# Fitting a nanobody to glutaredoxin

How does a binder cover a greasy patch that is ringed by charges? This site on glutaredoxin, a small redox protein, presents leucines and isoleucines among arginines and aspartates, so a nanobody must shield hydrocarbon from water while accommodating polar groups. All structures and binding effects here are computed; none is measured.

The target sequence: MPAIDIYTQPGCPYCIRAVRLLTQKGVPFNEINAPHGTPERAESTSRSGGRTTVPQIFIDNTPIGGCDDLMALERAGRLDTLLGKD

The starting nanobody: QVQLVESGGGLVQPGGSLRLSCAASRSLSNALVAGWYRQAPGKERESVASHLLGRIKDYADSVKGRFTISRDNAKNTVYLQMNSLKPEDTAVYYCTTLYRGEGGLSWGQGTQVTVSS

Co-folded model of the target and the binder:
Amino acid sequence: MPAIDIYTQPGCPYCIRAVRLLTQKGVPFNEINAPHGTPERAESTSRSGGRTTVPQIFIDNTPIGGCDDLMALERAGRLDTLLGKD
Amino acid sequence: QVQLVESGGGLVQPGGSLRLSCAASRSLSNALVAGWYRQAPGKERESVASHLLGRIKDYADSVKGRFTISRDNAKNTVYLQMNSLKPEDTAVYYCTTLYRGEGGLSWGQGTQVTVSS
């Protein structure tokens, strides 16, 4: 099973969409609350190579990007394999 | 947008081998997907082999055990080694990539592989 982390914040529509997709896939993932100015946001920024926005998604410690990147992997038919469902 | 240039296609007898190459204009270290699709006459494009996140290799069932995807990050090149070729492998083979922020796959122009006696 791949380790999946997603950094989010309250009231973030892109975060809600990304979490919804991961939930619909039925795989375990770790949602990390990372409002601006928190150590968790700093961690997200460091792990992503400088991206300061949320969501930020990681699969086995590889940065995937944000909501749009997750959706692009889904549209390309690759997300299930990355999530360990194949 | 990334430029993808395929090479290595050609005519080969059944049971033969070919090695396809795809030179990318951007670092493959940053690609979420690097891989190969093919399209035979009258058929839809199908995924053949993909290198996901630089570590996961995924193959179509029809090519497992015969084809191997690899890459050389120093040369920004992805390869498809095709062994034990069959007439049904005849197709145009396309290099594909997906980078963060691009919204979808990028495609090369394709290289023809023909397996025939």

Numbering runs sequentially along each chain, without an antibody scheme. The binder's CDR1 begins against the target's Ile64 and Leu73. CDR2 meets the strand around Thr62 and, with the framework, the helix bearing Arg78, while CDR3 lies along Asp69 to Ala76. Each step makes substitutions in the running best, initially this design.

## G101F

Should G101F be considered a gain-of-binding variant? No, it is predicted to lose binding. In CDR3, Phe101 keeps glycine's backbone hydrogen bond to the target's Asp69 and adds packing against that residue, Arg51 and Gly65. The contacts do not explain the loss; perhaps the loop needs glycine's flexibility.

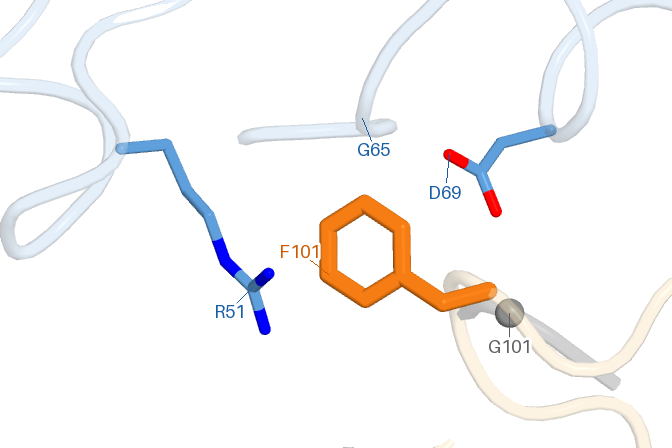
G101F beside the target's Arg51, Gly65 and Asp69, with the old side chain gray, the new one orange and target residues blue. These views use one predicted model apiece and draw its polar contacts as dashes; some don't hold up in repeat predictions, and the text doesn't count them.

## L32F, V33Y and S50Q

True or false: L32F, V33Y and S50Q make a weaker binder. True, the prediction is far weaker, with no reliable bound arrangement. Beforehand, the binder's Leu32 rests on the target's Ile64 and Leu73, its Val33 grazes Leu73 and Arg78, and its Ser50 hydrogen-bonds to Arg78. Enlarging all three may crowd the interface.

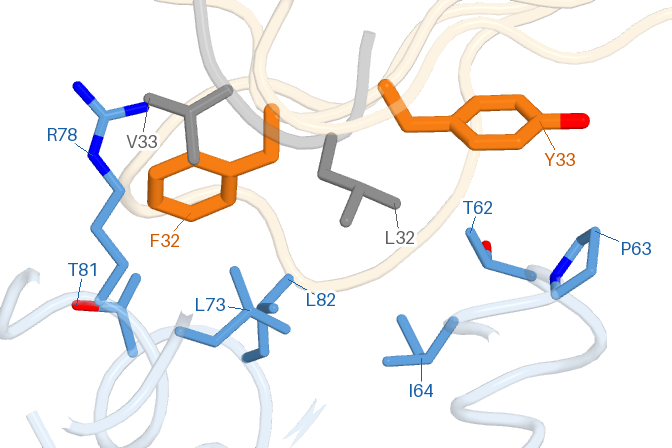
L32F and V33Y near the target's Ile64, Leu73 and Arg78.

## L98I

Does L98I outperform the running best at binding? No, they are predicted to perform alike. Leucine in this CDR3 position nestles against the target's Ala72 and Leu73, whereas isoleucine only brushes them and Ala76. A similarly sized hydrophobic group seems sufficient.

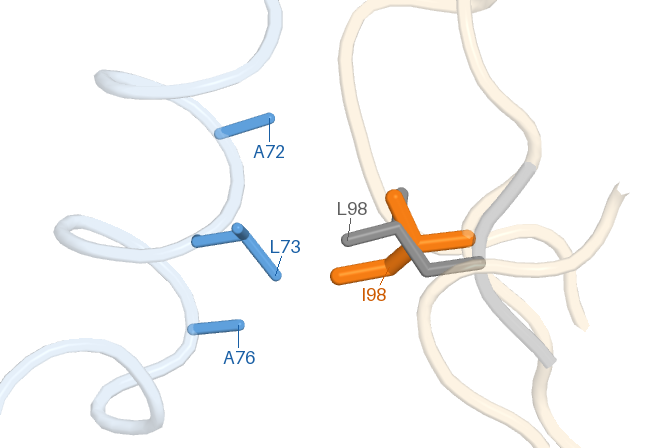
L98I with the target's Ala72, Leu73 and Ala76.

## S50D

Should S50D count as a gain-of-binding variant? Yes, it gains predicted binding and becomes the running best. In CDR2, serine's hydrogen bond to the target's Arg78 becomes a salt bridge. Pairing opposite charges probably outweighs the loss of the bond from the binder's Ser47 to that arginine.

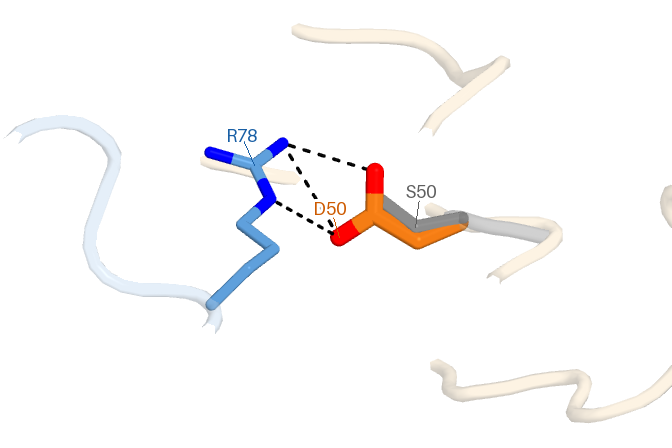
S50D with the target's Arg78.

## E102D

True or false: E102D weakens the binder. False; its computed binding barely shifts. The CDR3 glutamate only skims the target's Ala72, and the shorter aspartate makes no lasting contact, so little appears to be at stake.

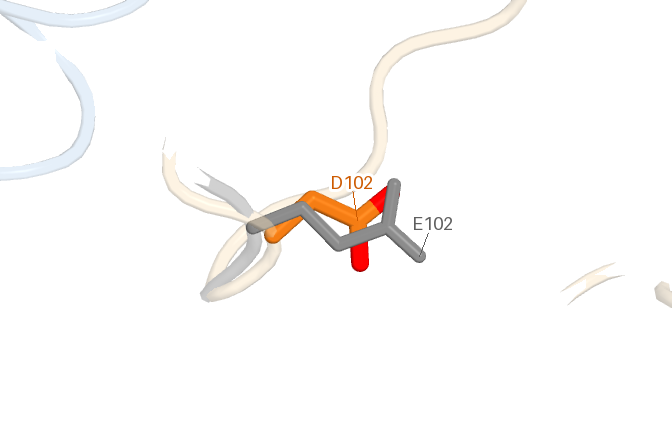
E102D, with no target residue near enough to be drawn.

## D50S, R100M and G104E

Does combining D50S, R100M and G104E outperform the running best? No, their modelled binding is similar. The binder's Ser50 reverts to a hydrogen bond with the target's Arg78, and Glu104, like glycine, hardly reaches Ala72. In CDR3, Arg100 sits near the target's similarly charged Arg51; methionine instead packs there and along Pro63 to Gly65 and Asp69. Relieving repulsion may offset the lost salt bridge.

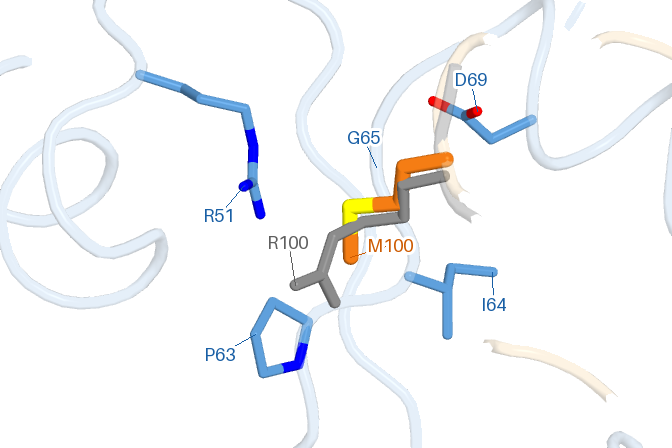
R100M among the target's Arg51, Pro63, Ile64, Gly65 and Asp69.

## L32Y, R100I and G103I

Do L32Y, R100I and G103I make a gain-of-binding variant? No, predicted binding falls sharply, and no dependable pose emerges. They alter the residues meeting the target's Ile64, Leu73, Asp69 and Arg75. An aromatic ring replacing the binder's Leu32 is again suspect, but is never tested alone.

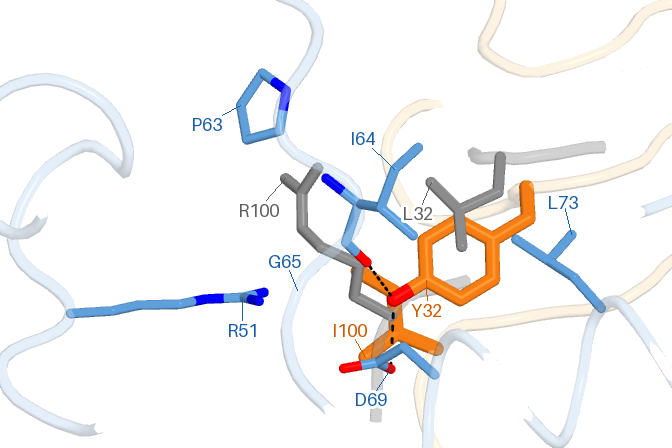
L32Y and R100I near the target's Arg51, Ile64, Asp69 and Leu73.

## L105F

True or false: L105F makes the binder weaker. True, it is predicted to be much weaker. The CDR3 ring lies on the target's Ala76 as leucine does, but the binder's Leu32 loses the target's Leu73 and its Arg100 slips from Asp69. The extra bulk may shift the binder's seating.

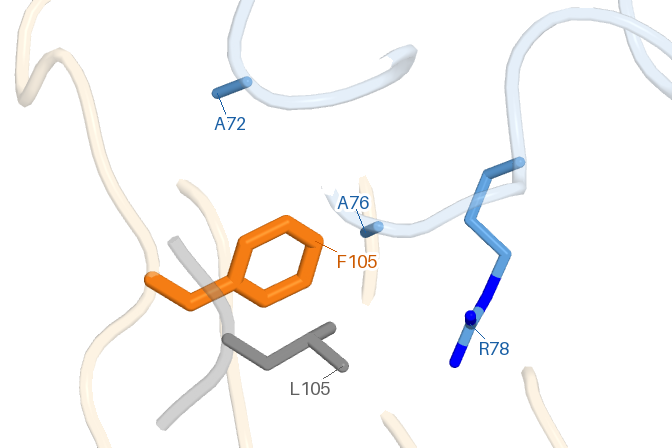
L105F with the target's Ala72, Ala76 and Arg78.

## D58Y

Does D58Y outperform the running best? No, it underperforms in the prediction. The CDR2 aspartate lightly touches the target's Thr81, while tyrosine leans on Arg78. The binder's framework Tyr37 loses both its hydrogen bond and its packing with that arginine, suggesting that the newcomer displaces a better partner.

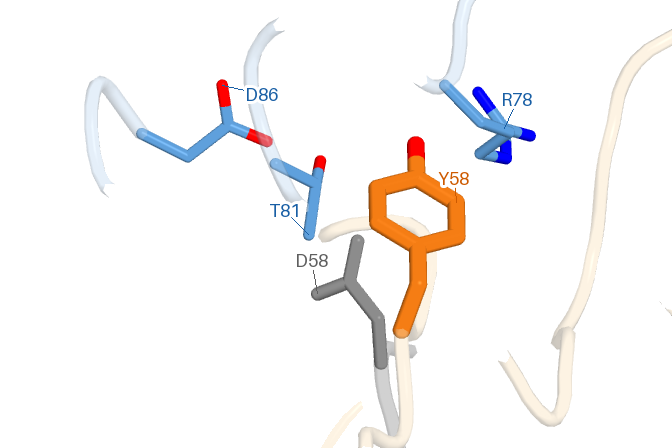
D58Y with the target's Arg78, Thr81 and Asp86.

## L105E

Should L105E be considered a gain-of-binding variant? No, it is expected to lose binding. Glutamate retains contact with the target's Ala76 and even forms a salt bridge with Arg78. Stripping water from the acid may cost more than the bridge returns, on a surface that suits leucine.

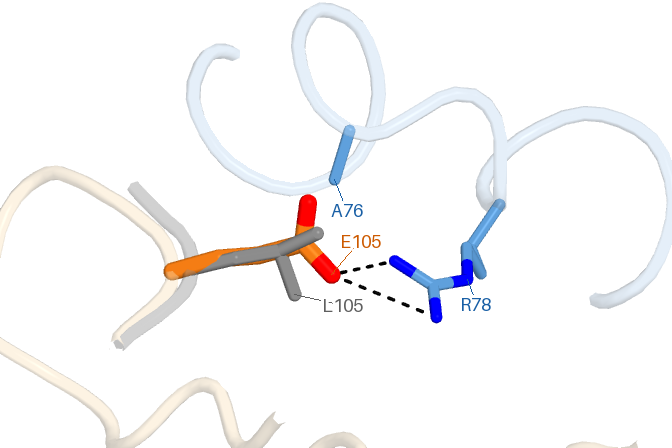
L105E with the target's Ala76 and Arg78.

## R100I, E102D and G104R

True or false: R100I, E102D and G104R make a weaker binder. False, the predicted binding is stronger, and all three enter the running best. The binder's Ile100 gives up arginine's hydrogen bond to the target's Pro63 backbone but packs against Arg51, Ile64, Gly65 and Asp69 without a charge clash. Its Asp102 and Arg104 scarcely touch the target. Position 100 is a plausible source of the gain, though no variant isolates it.

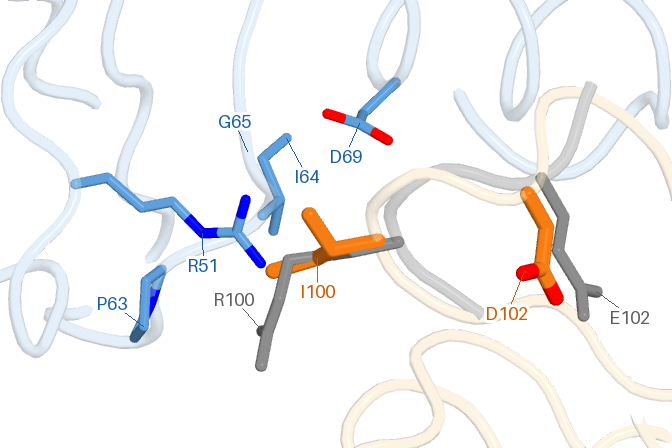
R100I and E102D near the target's Arg51, Ile64, Gly65 and Asp69.

## L98H, Y99F and G103K

Does the variant with L98H, Y99F and G103K outperform the running best? No, its computed binding is far poorer. The binder's His98 loosens leucine's hold on the target's Ala72 and Leu73, Phe99 remains marginal like tyrosine, and Lys103 keeps the backbone bond to Arg75. Packing by the binder's Leu32 and Leu53 also thins. Polarity at 98 or positive charge near the target's Arg75 could be responsible.

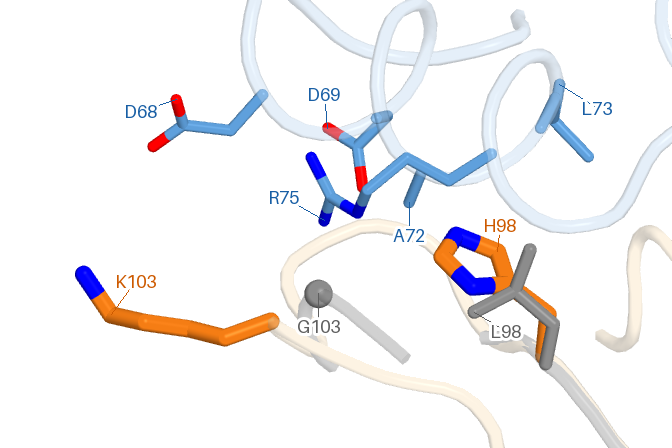
G103K and L98H with the target's Asp69, Ala72, Leu73 and Arg75.

## T96R

Is T96R a gain-of-binding variant? No, it loses predicted binding. Threonine at the base of CDR3 barely reaches the target's Arg78, whereas arginine brings a like charge close. The binder's Asp58 gains a salt bridge to Arg78, but its Tyr37 lets go, so repulsion probably rearranges this pocket.

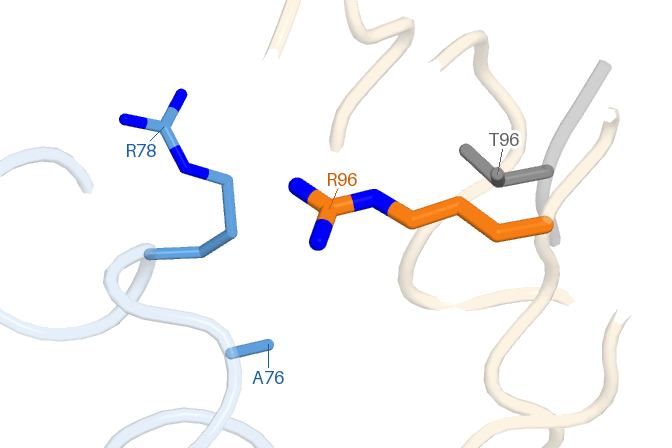
T96R with the target's Ala76 and Arg78.

## D50Q, L53E and R55V

True or false: D50Q, L53E and R55V weaken the binder. True, drastically so in the model, which yields no trustworthy complex. Together they remove CDR2's charge partner for the target's Arg78, its hydrophobic cover over Ile64 and Leu82, and its hydrogen bonds to Ile59 and Thr62. The blame cannot be divided.

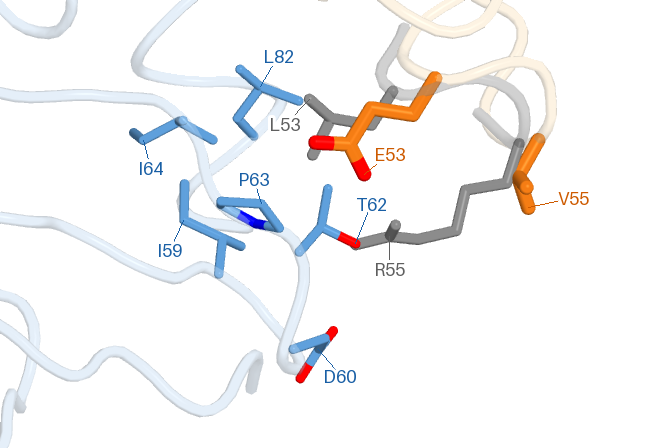
L53E and R55V, laid onto the running best's pose, near the target's Ile59, Thr62, Ile64 and Leu82.

## R55N

Does R55N outperform the running best? No, it is predicted to underperform badly. The binder's Arg55 hydrogen-bonds to the target's Thr62 and the backbone of Ile59, while asparagine holds no steady contact. It is polar too, but apparently too short, and it lacks a charge to complement the target's nearby Asp60.

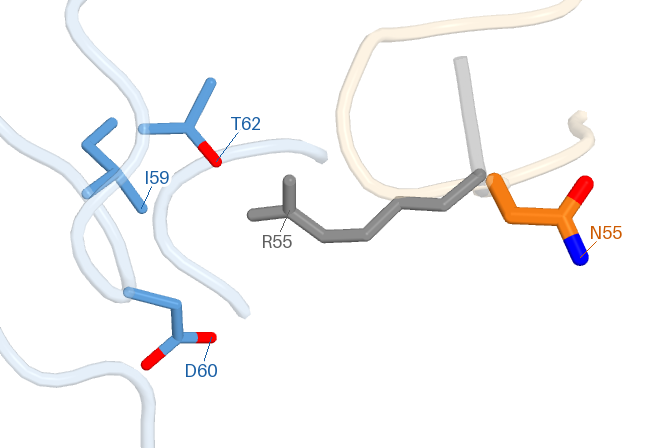
R55N with the target's Ile59, Asp60 and Thr62.

## L53Q

Should L53Q be considered a gain-of-binding variant? No, its modelled binding drops. Glutamine meets the target's Thr62, Ile64 and Leu82 just as leucine does, but an amide probably suits this greasy spot poorly. The binder's neighboring Arg55 also trades its hydrogen bonds for a salt bridge with the target's Asp60.

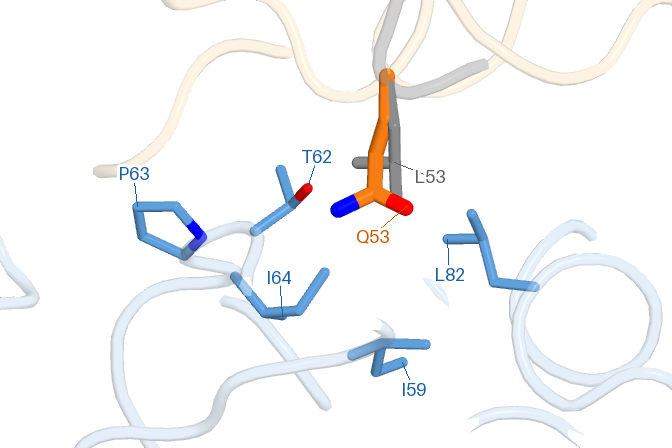
L53Q with the target's Thr62, Ile64 and Leu82.

## L98F, R104K and L105P

True or false: L98F, R104K and L105P make a weaker binder. True, it is predicted to be far weaker. The binder's Phe98 still covers the target's Ala72 and Leu73, but Lys104 loses a faint touch on Ala72 and Pro105 leaves Ala76. Lost leucine packing and proline's rigid backbone are plausible causes.

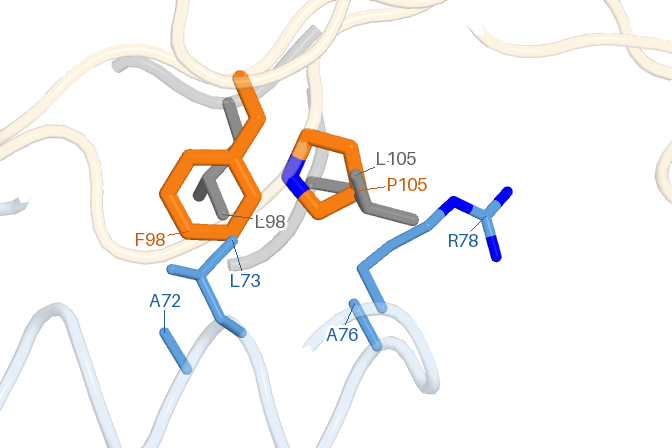
L98F and L105P with the target's Ala72, Leu73, Ala76 and Arg78.

## G103D

Does G103D outperform the running best? Yes, it outperforms in predicted binding and is kept. Aspartate preserves glycine's backbone hydrogen bond to the target's Arg75, so the contacts leave the gain unexplained. Attraction to that arginine may help, although no salt bridge appears.

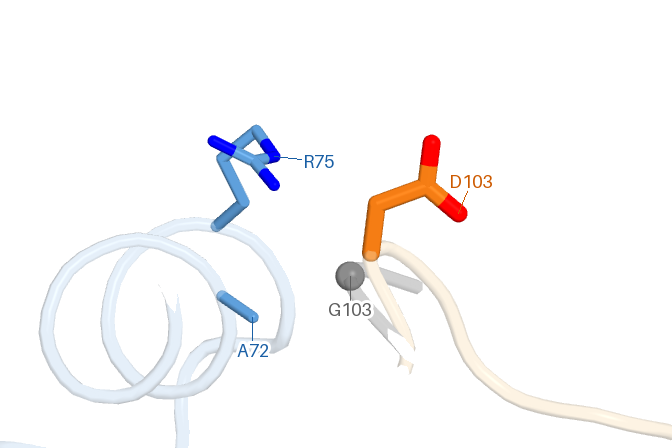
G103D with the target's Ala72 and Arg75.

## What this target wants

The best design carries S50D, R100I, E102D, G103D and G104R. It is predicted to bind far better than the start, with a confidently modelled interface.

Its sequence: QVQLVESGGGLVQPGGSLRLSCAASRSLSNALVAGWYRQAPGKERESVADHLLGRIKDYADSVKGRFTISRDNAKNTVYLQMNSLKPEDTAVYYCTTLYIGDDRLSWGQGTQVTVSS

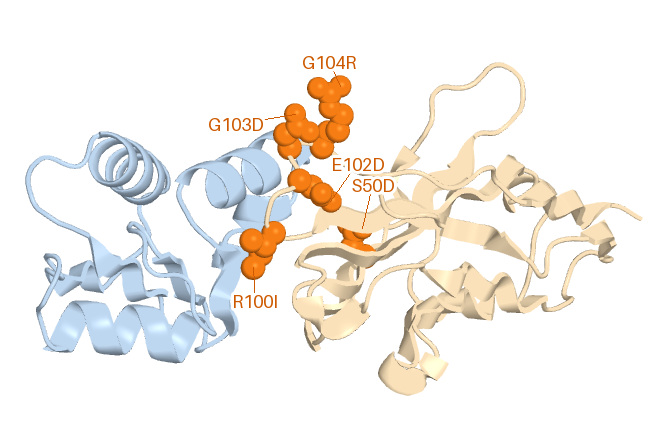
The final complex, with the target pale blue, the binder pale orange and side chains that differ from the start as orange spheres.

The predictions favor aliphatic side chains over the target's hydrophobic surface: the binder's Leu32, Leu52 and Leu53 across Ile64, Leu73 and Leu82, leucine or isoleucine at 98 by Ala72, and Leu105 on Ala76. A nonpolar residue at 100 appears to suit the target's Arg51, though that evidence comes from combined substitutions.

At the polar rim, they favor the binder's Asp50 and Tyr37 around the target's Arg78, a long Arg55 reaching Ile59 and Thr62, glycine at 101 by Asp69, and aspartate at 103 near Arg75.

They disfavor positive charge beside the target's Arg78, polar replacements for the binder's Leu53 or Leu105, and aromatic bulk at 58, 101, 105 and possibly 32. An added contact, even a salt bridge, does not by itself ensure better predicted binding.